Side-chain edits in a minibinder against an Anaerococcus Cys-tRNA deacylase

An arginine, long and positively charged, occupies a loop at the site considered here on the Cys-tRNA(Pro)/Cys-tRNA(Cys) deacylase of Anaerococcus. This enzyme is the target for a helical minibinder of 65 residues. All structures and binding effects described here are predicted by computation, and none has been measured in a laboratory.

Target sequence: MKKEIKTNAMRILDNLNIDYEHVDYELEGDFTSAVDIAEKTHEDIDIVYKTLATISKDKEVFVLVIPAADSIDFKKAARACGVKSLSMLHLKDLKKTVGYERGATTAIAMKKDYPVVLDEKARNHNIIKVSAGKIGHGLKLRPDDFIKATKGKYEDITQ

Starting binder sequence: DDLEETNPEFYQFLLEAFRYLYKTKGKSLREVRKVVRFLMWRYGGDYSEEEIERALDKAERKVLQ

Predicted complex (target, then binder):
Amino acid sequence: MKKEIKTNAMRILDNLNIDYEHVDYELEGDFTSAVDIAEKTHEDIDIVYKTLATISKDKEVFVLVIPAADSIDFKKAARACGVKSLSMLHLKDLKKTVGYERGATTAIAMKKDYPVVLDEKARNHNIIKVSAGKIGHGLKLRPDDFIKATKGKYEDITQ
Amino acid sequence: DDLEETNPEFYQFLLEAFRYLYKTKGKSLREVRKVVRFLMWRYGGDYSEEEIERALDKAERKVLQ
Repeated sequence: MKKEIKTNAMRILDNLNIDYEHVDYELEGDFTSAVDIAEKTHEDIDIVYKTLATISKDKEVFVLVIPAADSIDFKKAARACGVKSLSMLHLKDLKKTVGYERGATTAIAMKKDYPVVLDEKARNHNIIKVSAGKIGHGLKLRPDDFIKATKGKYEDITQ
Repeated sequence: DDLEETNPEFYQFLLEAFRYLYKTKGKSLREVRKVVRFLMWRYGGDYSEEEIERALDKAERKVLQ
């Protein structure tokens, strides 16, 4: 008997009547897992988006959501956020700042209304996949619905 | 700072994925690094972007030997 998992991000999407698909990642298993995970990741990598917390010199937090295989262009990102410079929020500060561990961070259900920027390339996809807020759980949804749920904006922020 | 020393099981996981994609599946180094970088970010715990890139470079060198 499988128990259905409903994260805070999923509850927010439900309340907004936003369509999404909950995806369970298979992370258990040892000996075949590197090969199986590598192959599954290679098939899906173009629509997987990672959520990264950044911080300005004035201690303003900005949440950047970019393709999993890409890196932030910090000059573009700073311009998009209207600040002089941005750097990565140190991992030691991540959970207390946004409420999630790295790899489980979701922009949809953060503890505060931090500004969210989705990389412009997301417009090229019908569906993107982001964390559901718990390790091993993902959400597939339309990029425009992600913007609606996070009150974010699209910008060109990757290298 | 050396992932092989600080987290050897995870380093072997990354190396196995790298070797599989590059040697077995014949993917380009660019494609392989793309996937392995994400795996390290997703499953690697508290590593910085710089630590990730160093581990990728080390894994690539090991696989290309």

Each trial makes an edit to the running best and is compared with it. The first running best is the starting design, which has no reliably predicted position on the target.

Trial 1. F38W enlarges an aromatic residue in the binder's second helix, where Phe38 has no assignable contacts. Predicted binding is about the same, and the edit is set aside. The tryptophan is modelled against target Ile45, Val48, Lys50 and Ala68, but this packing brings no evident advantage.

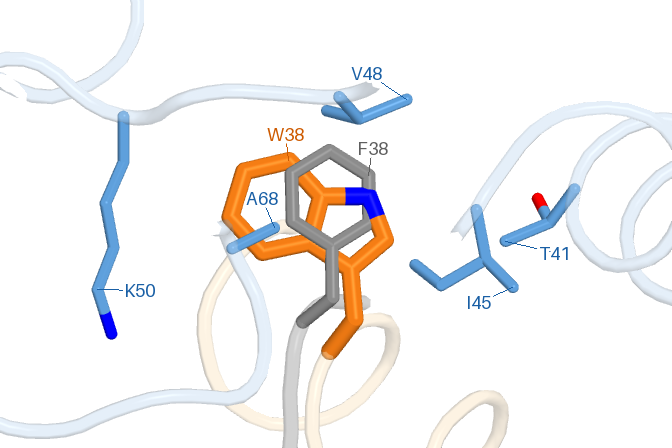
F38W beside target Thr41, Ile45, Val48, Lys50 and Ala68, with the old side chain in gray, the new one in orange and target residues in blue. Only one of the repeated predictions is pictured each time, with dashes for its possible hydrogen bonds; the text counts only contacts that most of the models share.

Trial 2. Y20F removes the hydroxyl from Tyr20 in the binder's first helix, whose partners are likewise unknown. The edit leaves predicted binding essentially unchanged and is not kept. The variant cannot be placed with confidence either, so the hydroxyl's role remains open.

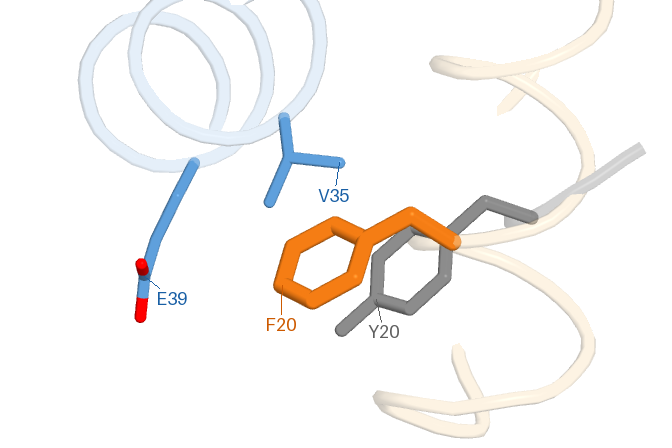
Y20F with target Val35 and Glu39.

Trial 3. W41E puts an acid in place of binder Trp41, a second-helix residue with no established contacts. Predicted binding is weaker, so tryptophan stays. Losing a broad nonpolar surface may be the cost, although neither design has a dependable pose to support that inference.

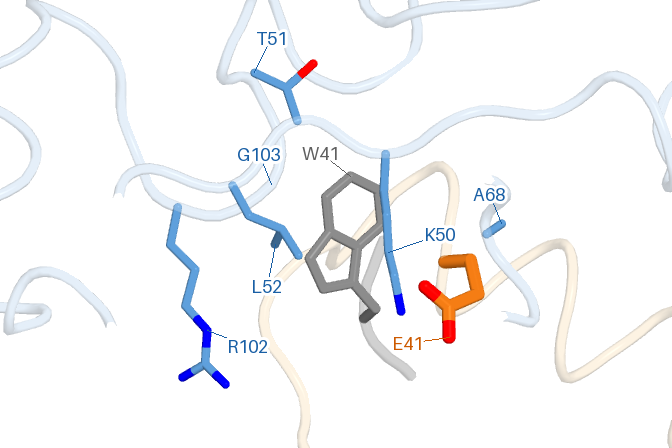
W41E among target Lys50, Leu52, Ala68 and Arg102.

Trial 4. D46E lengthens Asp46, in a binder loop of uncertain placement, while preserving its charge. There is no appreciable change in predicted binding, and the starting design remains the running best. The binder's position on the target is still unresolved.

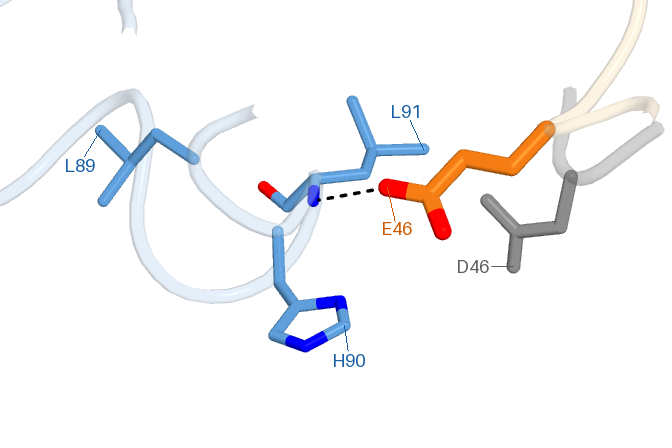
D46E near target Leu89, His90 and Leu91, with the old binder laid onto the new pose.

Trial 5. K34R exchanges one positive side chain for another in the binder's second helix, where Lys34 has no defined partner. The edit is predicted to boost binding greatly and is carried forward. The binder now takes a well-defined pose, with its Arg34 forming salt bridges to target Asp46 and Asp70 and resting against target Ala69. Arginine's broad guanidinium group can donate hydrogen bonds in several directions, so it probably spans these acids better than lysine's compact amino group could.

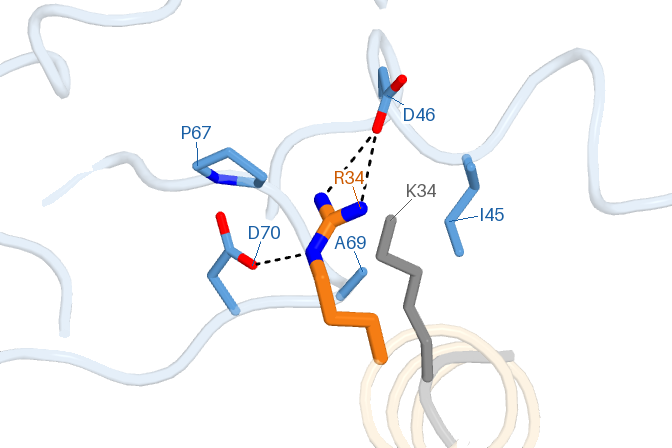
K34R with target Ile45, Asp46, Pro67, Ala69 and Asp70.

Trial 6. R42K makes the reverse exchange farther along that helix, where binder Arg42 lies against target Tyr25 and near the like charge of target Lys129. Predicted binding is weaker, and the edit is dropped. The lysine meets target Gly103 instead. Although packing is gained elsewhere, binder Arg34 loses its bridge to target Asp70, and binder Arg37 loses its hold on target Ala69. These indirect losses may explain the result.

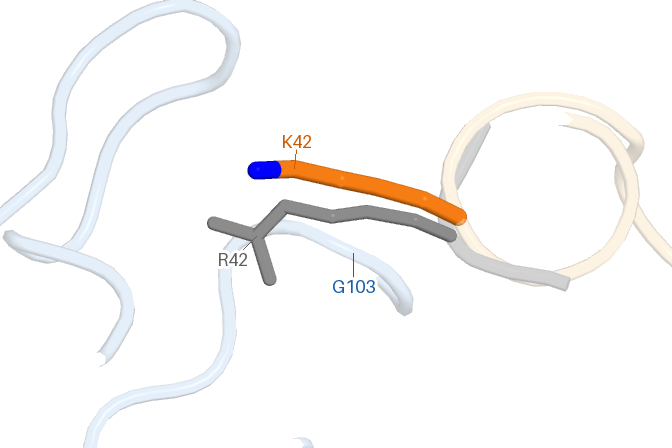
R42K beside target Gly103, with the old binder superimposed on the new pose.

Trial 7. F38A removes the ring of binder Phe38, which now nestles among target Thr41, Ile45, Val48, Ala68 and Ala69. This is predicted to diminish binding, so the ring is retained. Of that patch, alanine reaches only Ala68 and Ala69, and it probably leaves a largely nonpolar hollow underfilled.

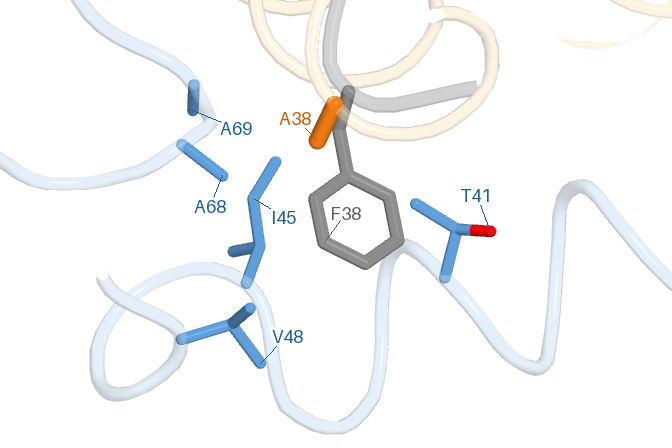
F38A among target Thr41, Ile45, Val48, Ala68 and Ala69.

Trial 8. R42L replaces binder Arg42, next to target Tyr25 and Lys129, with an uncharged, branched residue. The variant has weaker predicted binding and is discarded. Leucine only grazes target Leu27 and Ile37, and the backbone hydrogen bond between binder Gly45 and target Arg102 disappears. Any relief of charge repulsion seems too small to offset the lost contacts.

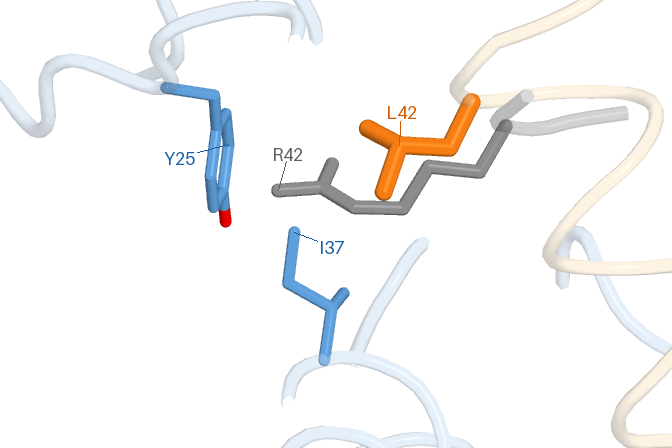
R42L with target Tyr25 and Ile37.

Trial 9. E49R reverses the charge of Glu49 in the binder's third helix, which forms a salt bridge with target Lys50 and lies against target Leu52 and Met88. Predicted binding is far weaker, and glutamate stays. The variant no longer has a reliable pose. The likely cause is that attraction to target Lys50 becomes repulsion, perhaps aggravated by the added bulk.

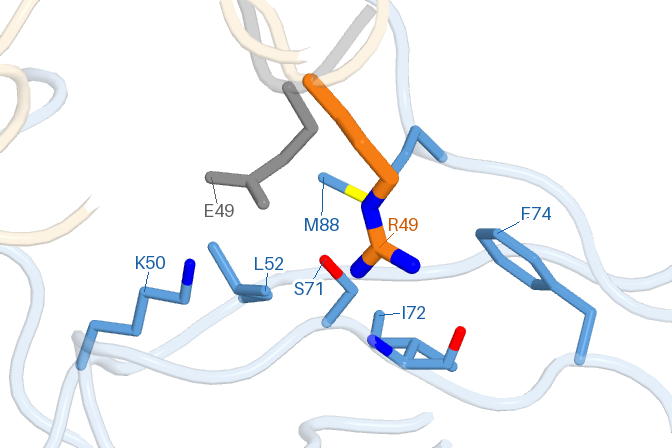
E49R near target Lys50, Leu52 and Met88, with the variant laid onto the earlier design's pose.

Trial 10. Y47S shrinks binder Tyr47, a loop residue linked to target Arg102 by a backbone hydrogen bond. The edit is predicted to diminish binding and is not adopted. Serine keeps that bond, but the binder shifts, separating its Arg34 from target Asp70 and its Arg37 from target Ala69. The cost appears to come from this shift rather than from a lost contact at the edited position.

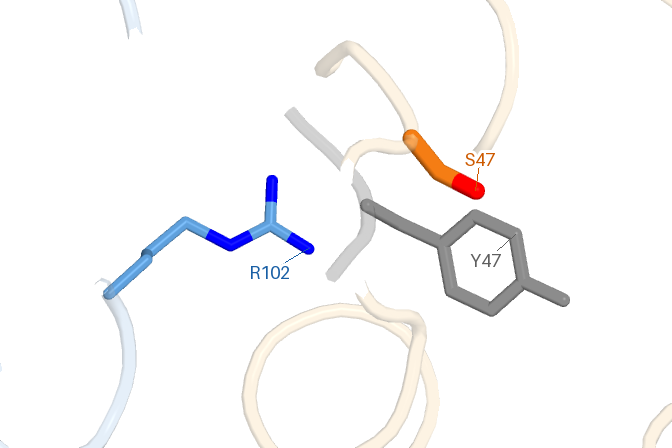
Y47S beside target Arg102.

Trial 11. E53L makes a third-helix position nonpolar, replacing the binder glutamate that hydrogen-bonds to target Ser71. Weaker predicted binding leaves the running best as it is. Leucine finds no lasting partner, and the bridge from binder Arg34 to target Asp70 is lost despite new packing elsewhere. A polar side chain probably suits the surroundings of the serine better.

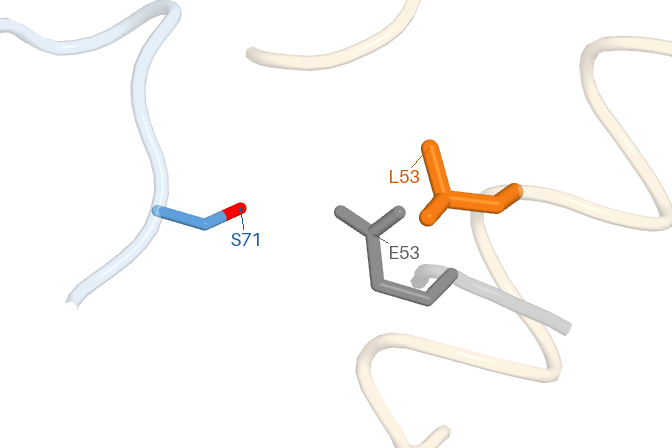
E53L beside target Ser71.

Trial 12. G45L adds a side chain to binder Gly45, a loop residue with a backbone hydrogen bond to target Arg102. Predicted binding is stronger, and this variant becomes the running best. Leucine only brushes target Arg102, Gly103 and Ile135, while binder Glu49 gains packing against target Lys50. Since leucine allows fewer backbone conformations than glycine, a steadier loop may contribute more than its own light contacts do.

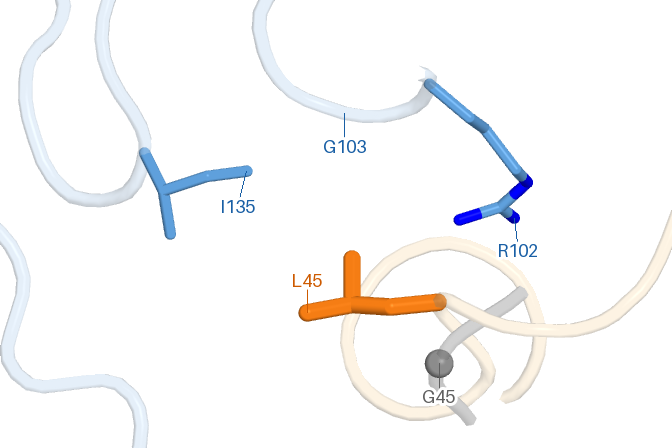
G45L with target Arg102, Gly103 and Ile135.

Trial 13. Y47A trims binder Tyr47, which still has its backbone hydrogen bond to target Arg102. Predicted binding holds roughly level, and tyrosine is retained. Alanine preserves the bond, suggesting that the ring is dispensable here. The contrast with serine could reflect either alanine's backbone preferences or the presence of binder Leu45, and these trials do not separate the two.

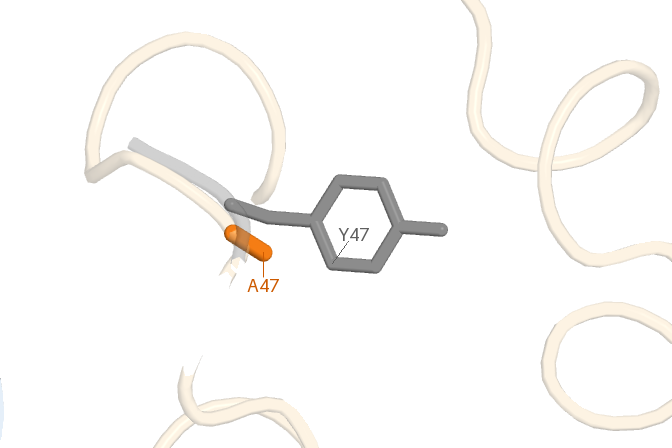
Y47A in the binder's loop, with no target residue close enough to be drawn.

Trial 14. R42K is applied to the Leu45 binder, in which Arg42 forms a salt bridge with target Glu43. The predicted effect on binding is negligible, and the edit is not carried forward. Lysine makes no persistent target contact, so the bridge seems to contribute little. The losses elsewhere seen in trial 6 do not recur, which may be why the same edit is tolerated in this background.

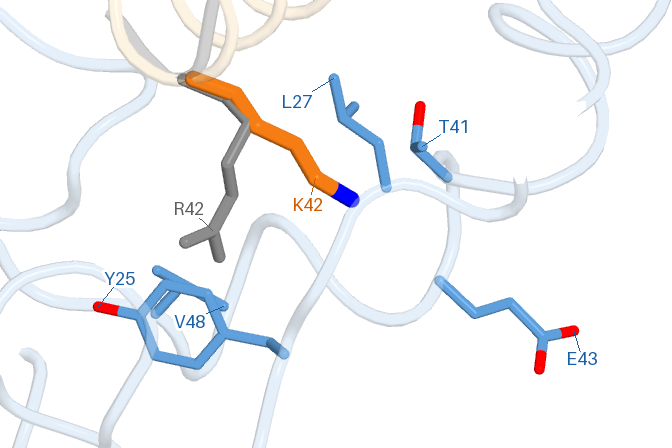
R42K among target Tyr25, Leu27, Thr41, Glu43 and Val48.

Trial 15. R42V substitutes a short, nonpolar residue for the same binder arginine, the partner of target Glu43. It is predicted to diminish binding sharply and is rejected. The binder adopts a different pose, with valine against target Tyr25 and Leu27 and its backbone hydrogen-bonded to that of target Gly136. Valine branches close to the backbone and is a poor helix former, so it may unsettle an arrangement that a long, flexible side chain can support.

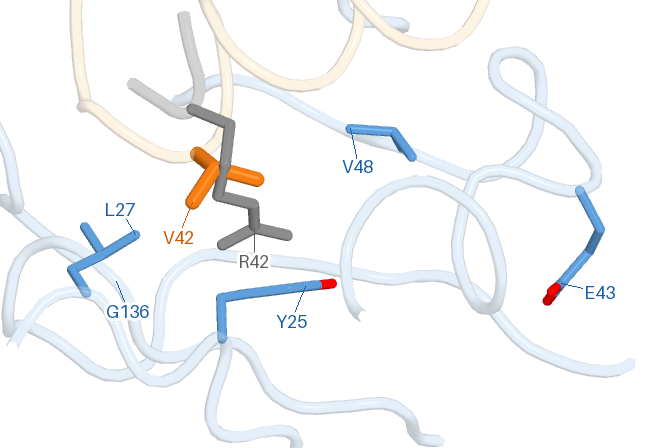
R42V among target Tyr25, Leu27, Glu43, Val48 and Gly136.

Trial 16. E53D shortens binder Glu53, the hydrogen-bond partner of target Ser71. Binding is predicted to be much the same, and glutamate remains. Aspartate makes only marginal contact with the serine. Taken with E53L, this suggests that polarity or negative charge matters more than the particular bond, although the backgrounds differ.

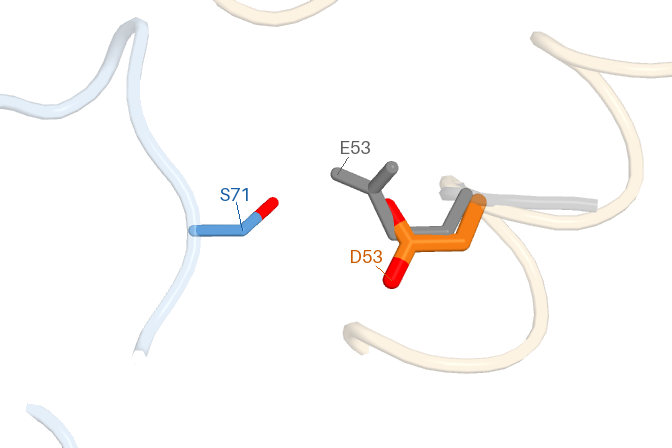
E53D beside target Ser71.

Trial 17. M40G removes the side chain of Met40 in the binder's second helix, a residue in faint contact with target Arg102. The edit is predicted to boost binding and joins the running best. Glycine's contact with that arginine is just as faint, so the contacts do not explain the gain. Glycine usually destabilizes helices, which makes this a result to generalize with caution.

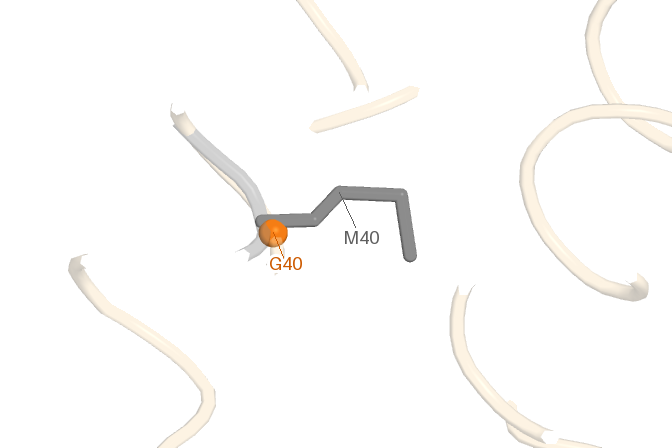
M40G in the binder's second helix, with no target residue near enough to be shown.

Trial 18. L45P introduces proline at binder Leu45, which lightly touches target Arg102, Gly103 and Ile135. Predicted binding is much weaker, so leucine is kept. Proline rests on target Arg102 and new packing appears elsewhere, but binder Arg34 loses target Asp70 and binder Arg37 loses target Ala69. If restraining this loop helps, proline probably imposes an unsuitable shape, with effects that reach along the second helix.

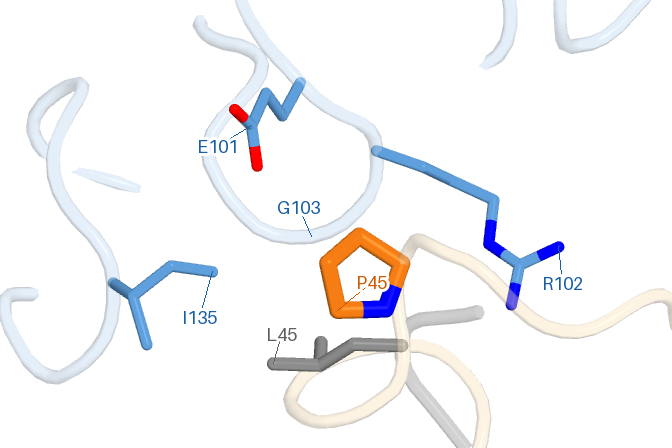
L45P with target Glu101, Arg102, Gly103 and Ile135.

The overall best is the design from trial 17, which carries K34R, G45L and M40G. Its predicted binding is far stronger than that of the starting design, and its interface is modelled with confidence.

Final binder sequence: DDLEETNPEFYQFLLEAFRYLYKTKGKSLREVRRVVRFLGWRYGLDYSEEEIERALDKAERKVLQ

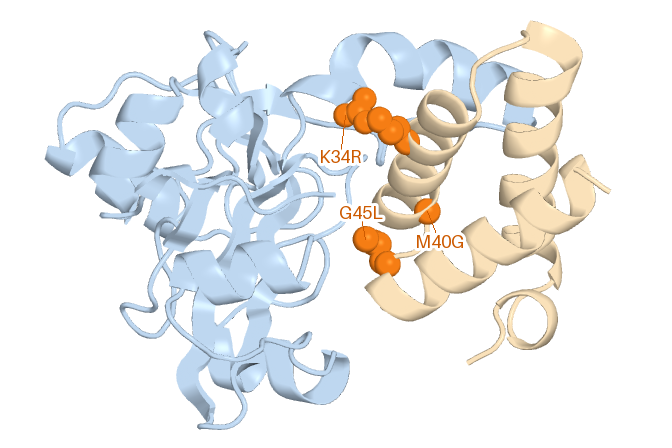
The final complex, with the target in pale blue, the binder in pale orange and the side chains that differ from the start as orange spheres.

The predictions favor an interface built on the binder's second helix, with matched charges around a nonpolar centre. Binder position 34 is best served by arginine, which reaches target Asp46 and Asp70, and position 49 by glutamate, which pairs with target Lys50. Position 38 favors an aromatic ring against target Ile45 and Val48, with phenylalanine apparently sufficient. Position 41 favors tryptophan over an acid, and in the final model it lies against target Val48, Lys50 and Ala68. Binder Arg37 hydrogen-bonds to target Ala69 and Ser71, and binder Phe13, Tyr20 and Leu21 cover the target helix from Ala34 to Ala38, although no trial establishes their importance.

Around this core, the predictions prefer leucine at binder position 45, glycine over methionine at 40, an acid at 53 and a long, positive side chain at 42, where arginine is more dependable than lysine. They most strongly disfavor arginine at 49, valine at 42 and proline at 45, and also count against alanine at 38, serine at 47 and leucine at 42 or 53. Several variants with weaker predicted binding gain packing elsewhere while loosening binder Arg34 and Arg37 from target Ala69 and Asp70, so the models favor edits that leave the hold on this target loop intact.